The binder covers a largely helical surface on the C-terminal domain of a TetR family transcriptional regulator from Bacillota. Hydrophobic side chains occupy much of this surface, with charged and polar residues among and around them. The binder is a nanobody of 114 residues, numbered sequentially along the chain rather than by an antibody convention. Every structure and binding outcome here is computed from predicted complexes, not measured.

The target sequence is: MNTAIESDDTHPELRKKAQKSLERMLQYIKEILYQGIQNCELRSNLDIDALATFIFSALEGGIMLSKLEGNNRHMQFNIESLSKYLEQFSLQSS

The starting nanobody is: QVQLVETGGGLVQPGGSLRLSCTASGFTGEILLMTWYRQAPGKQRELVAVILVGDGSANYTDSVRGRFTISRDNTKNMVYLQMNSLKPEDTAVYYCNVNGHRSWGQGTQVTVSS

A model of the two together, with the target as the first chain:
């Protein structure tokens, strides 16, 4: 994923591979959100495209920052923050 | 209820290897990411390895890169951490997590001593 940001028009073959990986990950996240709505685990009035883009960006940003610093500190922050953020959209059973 | 059970820890000499396993029971949701954390005495829990399920990308903290490998087994709902070339600095309680879930297991102790 970090490759997609660094792979502009100067490396077309690498850019195509990065685009496929991005599309696969984004579609996977959208499916997870959709299944959460269908299973009544998430509120049905969510903008799946916007939320999936946000989740994907936070995870990729966390990886990029973590690689630059040589540790997973930022990825850890992003996982924890995403988890808390997403809980506000959960259908509460109690 | 979601429960995470870590196994495979133990006492090992420097340079040795261990394979940690994590079983997620009671988990019915889709998995986006799987993680291994560790907590050494007097330190905060740190994320040492992550794998994104959608595209299989993984990242490691530099202190374990090249020595540790995170992997998963879709057929058994399990996640693994293969730890090679262990060092005393790797001594910690190791915890797995799935999707940043708020529940944690008891962890498994890894002790590397000469």
């Amino acid at each position: 994923m970090n490759t997609a940001i660094e792979s502009d028009d100067t490396h077309p073959e690498l850019r195509k591979k990065a685009q496929k990986s991005l599309e696969r990950m984004l579609q996977y996240i959208k499916e997870i959100l959709y299944q959460g709505i269908q299973n009544c685990e998430l509120r049905s009035n969510l903008d799946i495209d916007a939320l999936a883009t946000f989740i994907f960006s936070a995870l990729e940003g966390g990886i990029m920052l973590s690689k630059l610093e040589g540790n997973n500190r930022h990825m850890q922050f992003n996982i924890e923050s995403l988890s808390k953020y997403l809980e506000q959209f959960s259908l509460q059973s109690s | 209820q979601v429960q995470l059970v870590e196994t495979g820890g133990g006492l090992v000499q420097p340079g040795g290897s261990l394979r940690l396993s994590c079983t997620a029971s009671g988990f019915t949701g889709e998995i986006l990411l799987m993680t291994w954390y560790r907590q050494a005495p007097g330190k905060q829990r740190e994320l040492v390895a992550v794998i994104l399920v959608g595209d299989g990308s993984a990242n490691y903290t530099d202190s374990v890169r090249g020595r540790f490998t995170i992997s998963r087994d879709n057929t058994k709902n399990m996640v693994y951490l293969q730890m090679n070339s262990l060092k005393p600095e790797d001594t910690a309680v190791y915890y797995c997590n799935v999707n940043g879930h708020r529940s944690w297991g008891q962890g498994t102790q890894v002790t590397v001593s000469s």

In the starting model, CDR1 lies against target Tyr28, Ile29, Ile32, Leu59 and Ile79, while CDR2 reaches across Met25, Ile63 and Lys67. The nanobody's framework meets target Gly70, Asn71, Asn72, Met75 and Gln76, and the CDR3 backbone hydrogen bonds to Ser83. Each design is made from, and compared with, the best one so far, called the parent.

As far as predicted binding goes, N59Y in CDR2 is strongly detrimental. The parent's Asn59 rests on target Ile63 and Lys67 and hydrogen bonds to Asn72, whereas the tyrosine design finds no reliable docking arrangement. The ring is probably too large for a site that suits a short polar group.

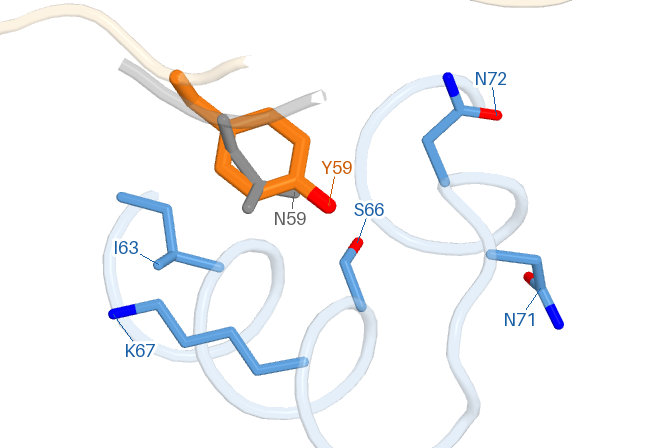
N59Y beside target Ile63, Lys67 and Asn72, with the old side chain in gray, the new one in orange and target residues in blue. Each close-up shows one of several predicted models, with close polar atoms joined by dashes; the text counts only contacts that most of the models share.

S57L, also in CDR2, has a clear consequence for complex formation: a predicted loss. Ser57 makes no consistent contact in the parent, yet with leucine the complex cannot be modelled with confidence. Lost contacts do not explain this, though a hydrophobic branch may sit poorly near the carboxylate of target Glu60.

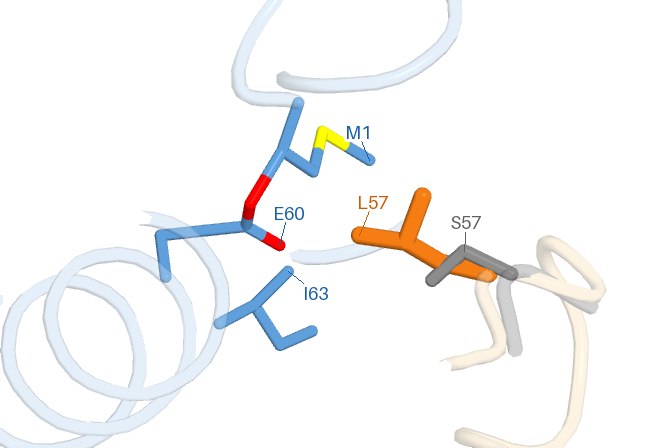
S57L superimposed on the parent's pose, near target Glu60 and Ile63.

Predicted binding after R102K in CDR3 is on par with that of the parent. Arg102 only grazes target Glu87, while the lysine forms a salt bridge with it. An ion pair at the rim may yield little because water competes for both charges.

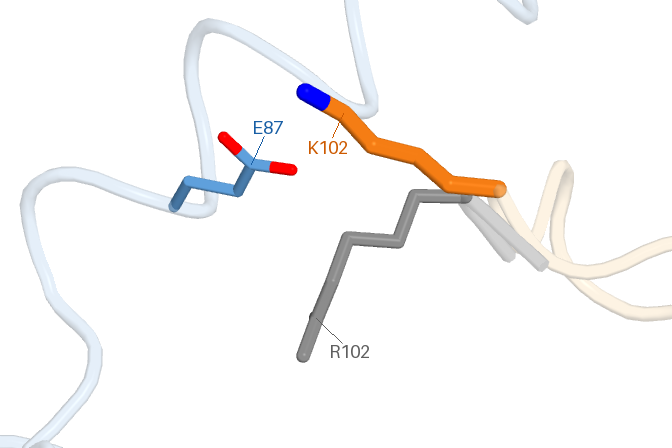
R102K next to target Glu87.

Set against the parent, the CDR1 design L32F is indistinguishable in modelled binding. Phenylalanine retains the leucine's contacts with target Tyr28, Ile29, Ile32 and Leu59 and adds Met25. CDR2 gains contacts with Leu59 and Glu60, but binder Glu30, Ile31 and Leu33 each give one up, so the larger ring appears to redistribute the packing without improving it.

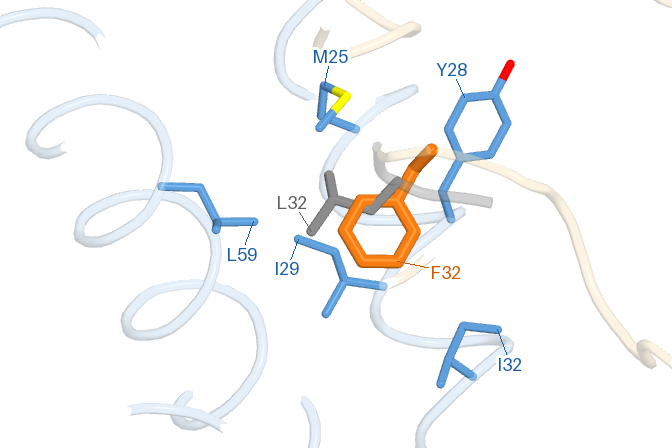
L32F among target Met25, Tyr28, Ile29, Ile32 and Leu59, with the parent superimposed on the new pose.

For computed binding, D55T in CDR2 is neutral. Asp55 touches target Met1 and hydrogen bonds to Ser21, but lies near the like charge of Glu60. Threonine instead hydrogen bonds to Glu60 and rests on Met25. Relief of the repulsion may be offset by the contacts surrendered, including that of binder Leu33 with target Leu59.

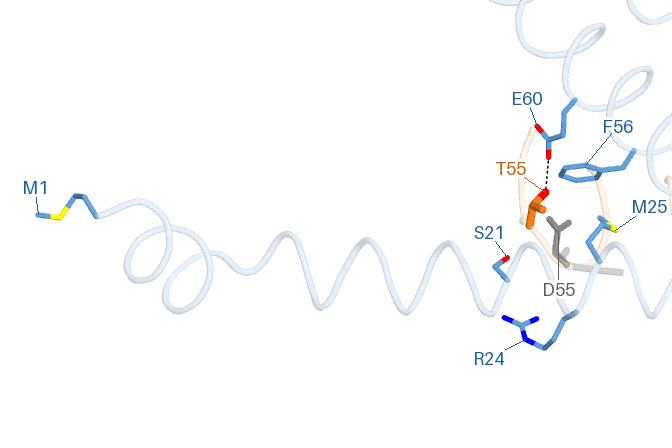
D55T with target Met1, Ser21, Met25 and Glu60.

The predicted effect of L33F in CDR1 is a loss of binding. Both side chains lie against target Leu59 and Ile79, so the contacts alone offer no explanation. A rigid ring may fit between these aliphatic residues less comfortably than leucine.

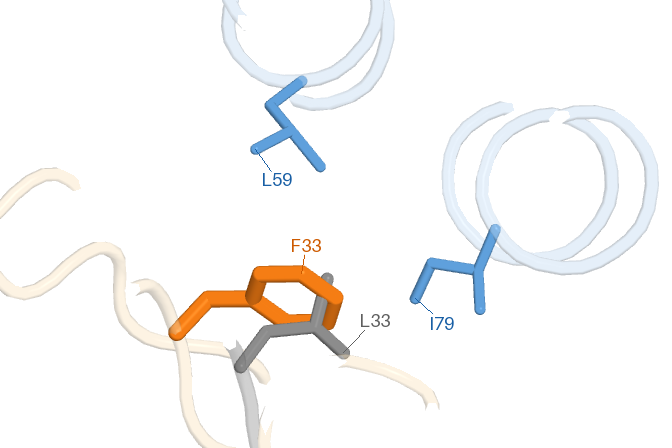
L33F against target Leu59 and Ile79.

After L52T in CDR2, binding is expected to be weaker than the parent's. Leu52 spans target Met25 and Ile63, but threonine reaches only Met25, and binder Leu33 also parts from target Ile79. The shorter, more polar side chain probably leaves this hydrophobic patch underfilled.

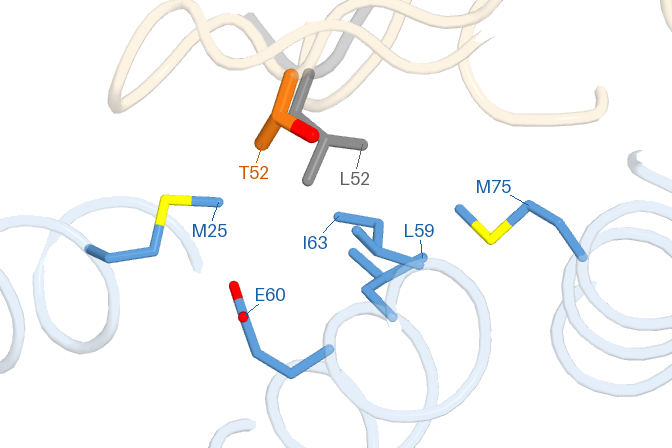
L52T near target Met25, Leu59 and Ile63.

Comparing the CDR2 design V53M with the parent reveals no difference in predicted binding. Methionine leans on target Tyr28 as valine does, while binder Leu32 loses its contact with that ring. The extra length finds no additional partner.

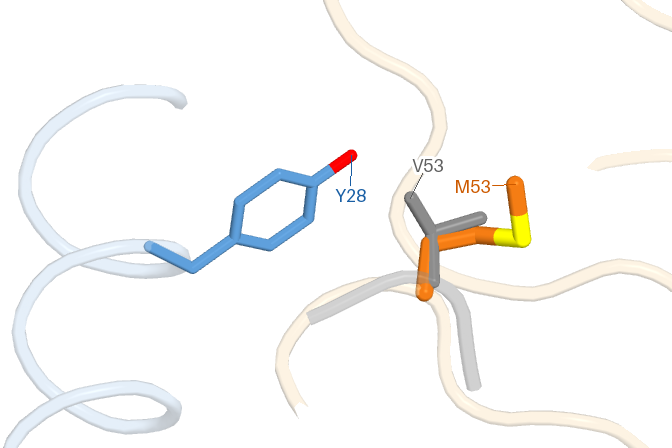
V53M beside target Tyr28.

With respect to modelled binding, E30H in CDR1 is neutral. Histidine takes over the glutamate's contact with target Ile32, which suggests that this contact does not require a negative charge.

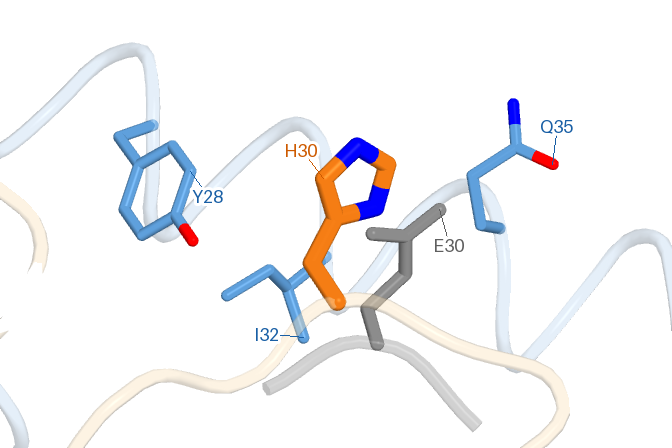
E30H near target Tyr28, Ile32 and Gln35.

L52E brings a large predicted loss in complex formation. The leucine that covers target Met25 and Ile63 is gone, and no dependable pose emerges. Glutamate would put a charge on a hydrophobic patch and close to target Glu60, which plausibly makes it more damaging than threonine.

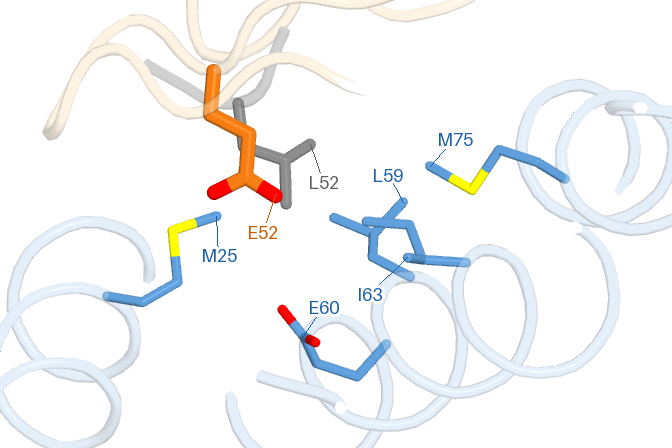
L52E superimposed on the parent's pose, among target Met25, Leu59, Glu60 and Ile63.

With V53P and S57G together, predicted binding is far below that of the parent. Val53 ordinarily touches target Tyr28 and Ser57 has no stable partner, while the new design has no trustworthy placement. Proline restricts the backbone and glycine loosens it, so either could disturb CDR2, but their effects cannot be separated.

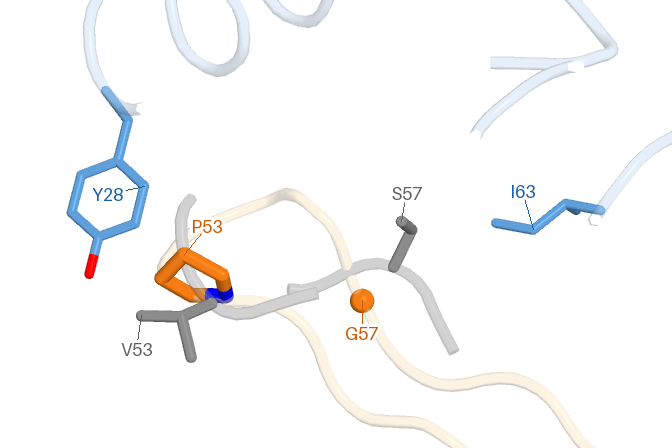
V53P and S57G superimposed on the parent's pose, with target Tyr28 and Ile63.

Judged against the parent, L32Y is inferior in computed binding. Leu32 nestles among target Tyr28, Ile29, Ile32 and Leu59, but the position of the tyrosine design is uncertain. Since phenylalanine is tolerated, the likely difficulty is the hydroxyl, which adds length and polarity in a hydrophobic pocket.

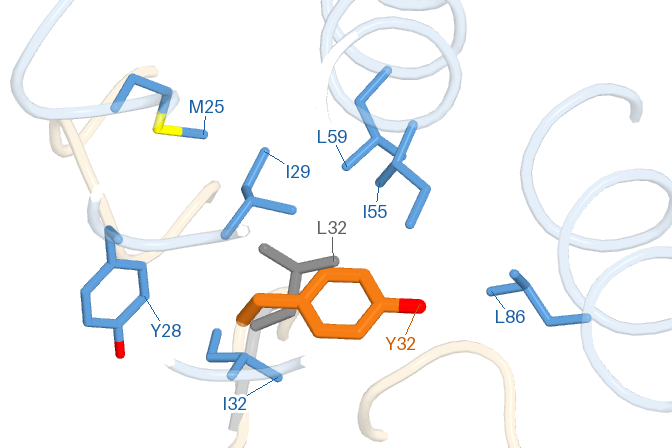
L32Y among target Tyr28, Ile29, Ile32, Ile55, Leu59 and Leu86.

Where predicted binding is concerned, E30D is beneficial, and this design becomes the parent. Aspartate keeps the contact with target Ile32. Elsewhere, binder Thr28 gains a hydrogen bond to target Glu41 and binder Leu52 reaches target Leu59. Both contacts also arise in designs that do not improve, so they do not account for the gain. The shorter side chain may simply let CDR1 settle better.

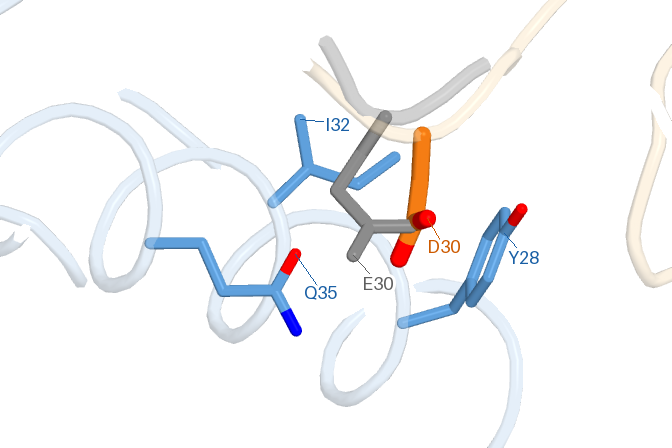
E30D near target Tyr28, Ile32 and Gln35.

The modelled consequence of G54K in CDR2 is a loss of binding. Gly54 scarcely meets target Met25, whereas lysine lies along both Met25 and Tyr28, but binder Leu52 loses touch with target Leu59. The loop may need glycine's small size or backbone freedom more than it needs added contact.

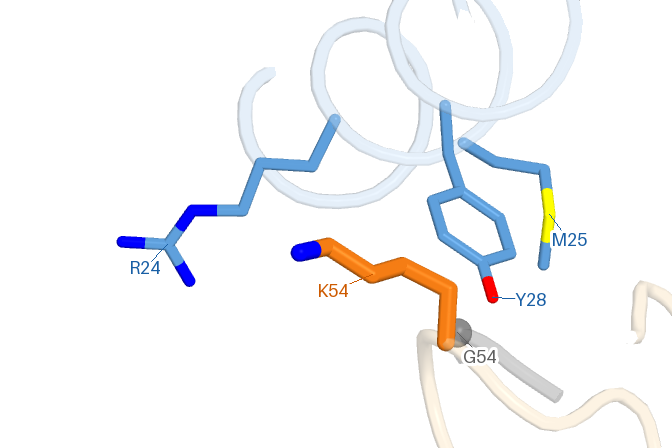
G54K beside target Arg24, Met25 and Tyr28.

Binding after S57N is predicted to be better than the parent's, and the substitution is kept alongside E30D. In the current parent, Ser57 hydrogen bonds to target Glu60. Asparagine preserves that bond, adds one to Lys67 and rests on Ile63, while binder Asn59 gains a bond to the backbone of target Asn71. An amide can both donate and accept hydrogen bonds, which probably lets it bridge the two opposite charges as leucine cannot.

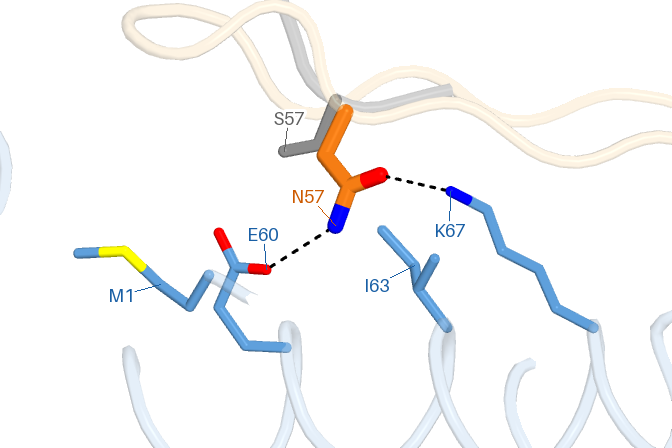
S57N with target Glu60, Ile63 and Lys67.

Set against the parent, the design combining A58L in CDR2 and G100M in CDR3 is superior in predicted binding, and both substitutions are retained. Leu58 makes the same backbone hydrogen bond to target Lys67 as alanine. Met100 keeps the backbone bond to Ser83 and extends onto Ile79 and Leu82, hydrophobic residues that glycine leaves untouched. Binder Asp30 also gains a hydrogen bond to target Gln35, and binder Arg102 settles against Glu87. The methionine packing is a plausible source of the gain, but neither substitution is tested alone.

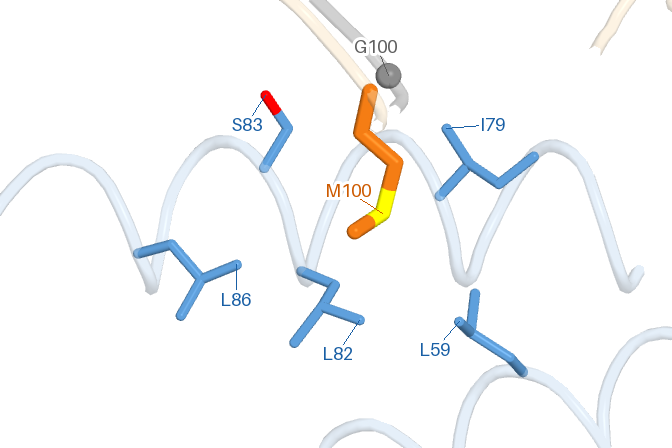
G100M near target Ile79, Leu82, Ser83 and Leu86.

The best design overall carries E30D, S57N, A58L and G100M. Its interface is modelled with confidence, and its predicted binding is far better than that of the starting nanobody.

Its sequence is: QVQLVETGGGLVQPGGSLRLSCTASGFTGDILLMTWYRQAPGKQRELVAVILVGDGNLNYTDSVRGRFTISRDNTKNMVYLQMNSLKPEDTAVYYCNVNMHRSWGQGTQVTVSS

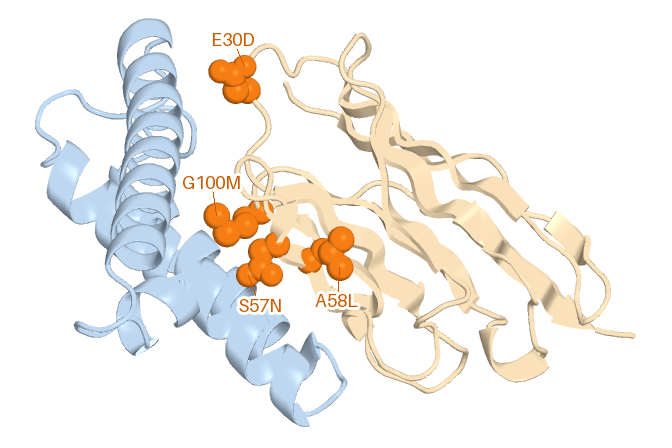
The final complex, with the target in pale blue, the binder in pale orange and the side chains that differ from the start as orange spheres.

The predictions favor a binder that covers this target's hydrophobic helices with well-fitted, mostly aliphatic side chains. Leu32 meets target Tyr28, Ile29 and Leu59, Leu33 meets Met75 and Ile79, and Leu52 meets Met25, Phe56 and Leu59. Val53 leans on target Tyr28, and Met100, favored together with Leu58, covers Ile79 and Leu82. Compact polar residues suit the margins: Asp30 near target Gln35, Asn57 between Glu60 and Lys67, and Asn59 beside Asn71 and Asn72. Framework residues Tyr37, Arg45, Leu47, Val48 and Asp62 hold the target stretch from Gly70 to Gln76 in both the starting and final models, although their importance is untested.

The predictions disfavor polar or charged replacements for Leu52, phenylalanine at 33, tyrosine at 32 or 59, leucine at 57, lysine in place of Gly54, and proline at 53 combined with glycine at 57. An added salt bridge or one fewer like charge is not enough in itself to improve modelled binding, and the fit of each side chain to its site appears to matter more.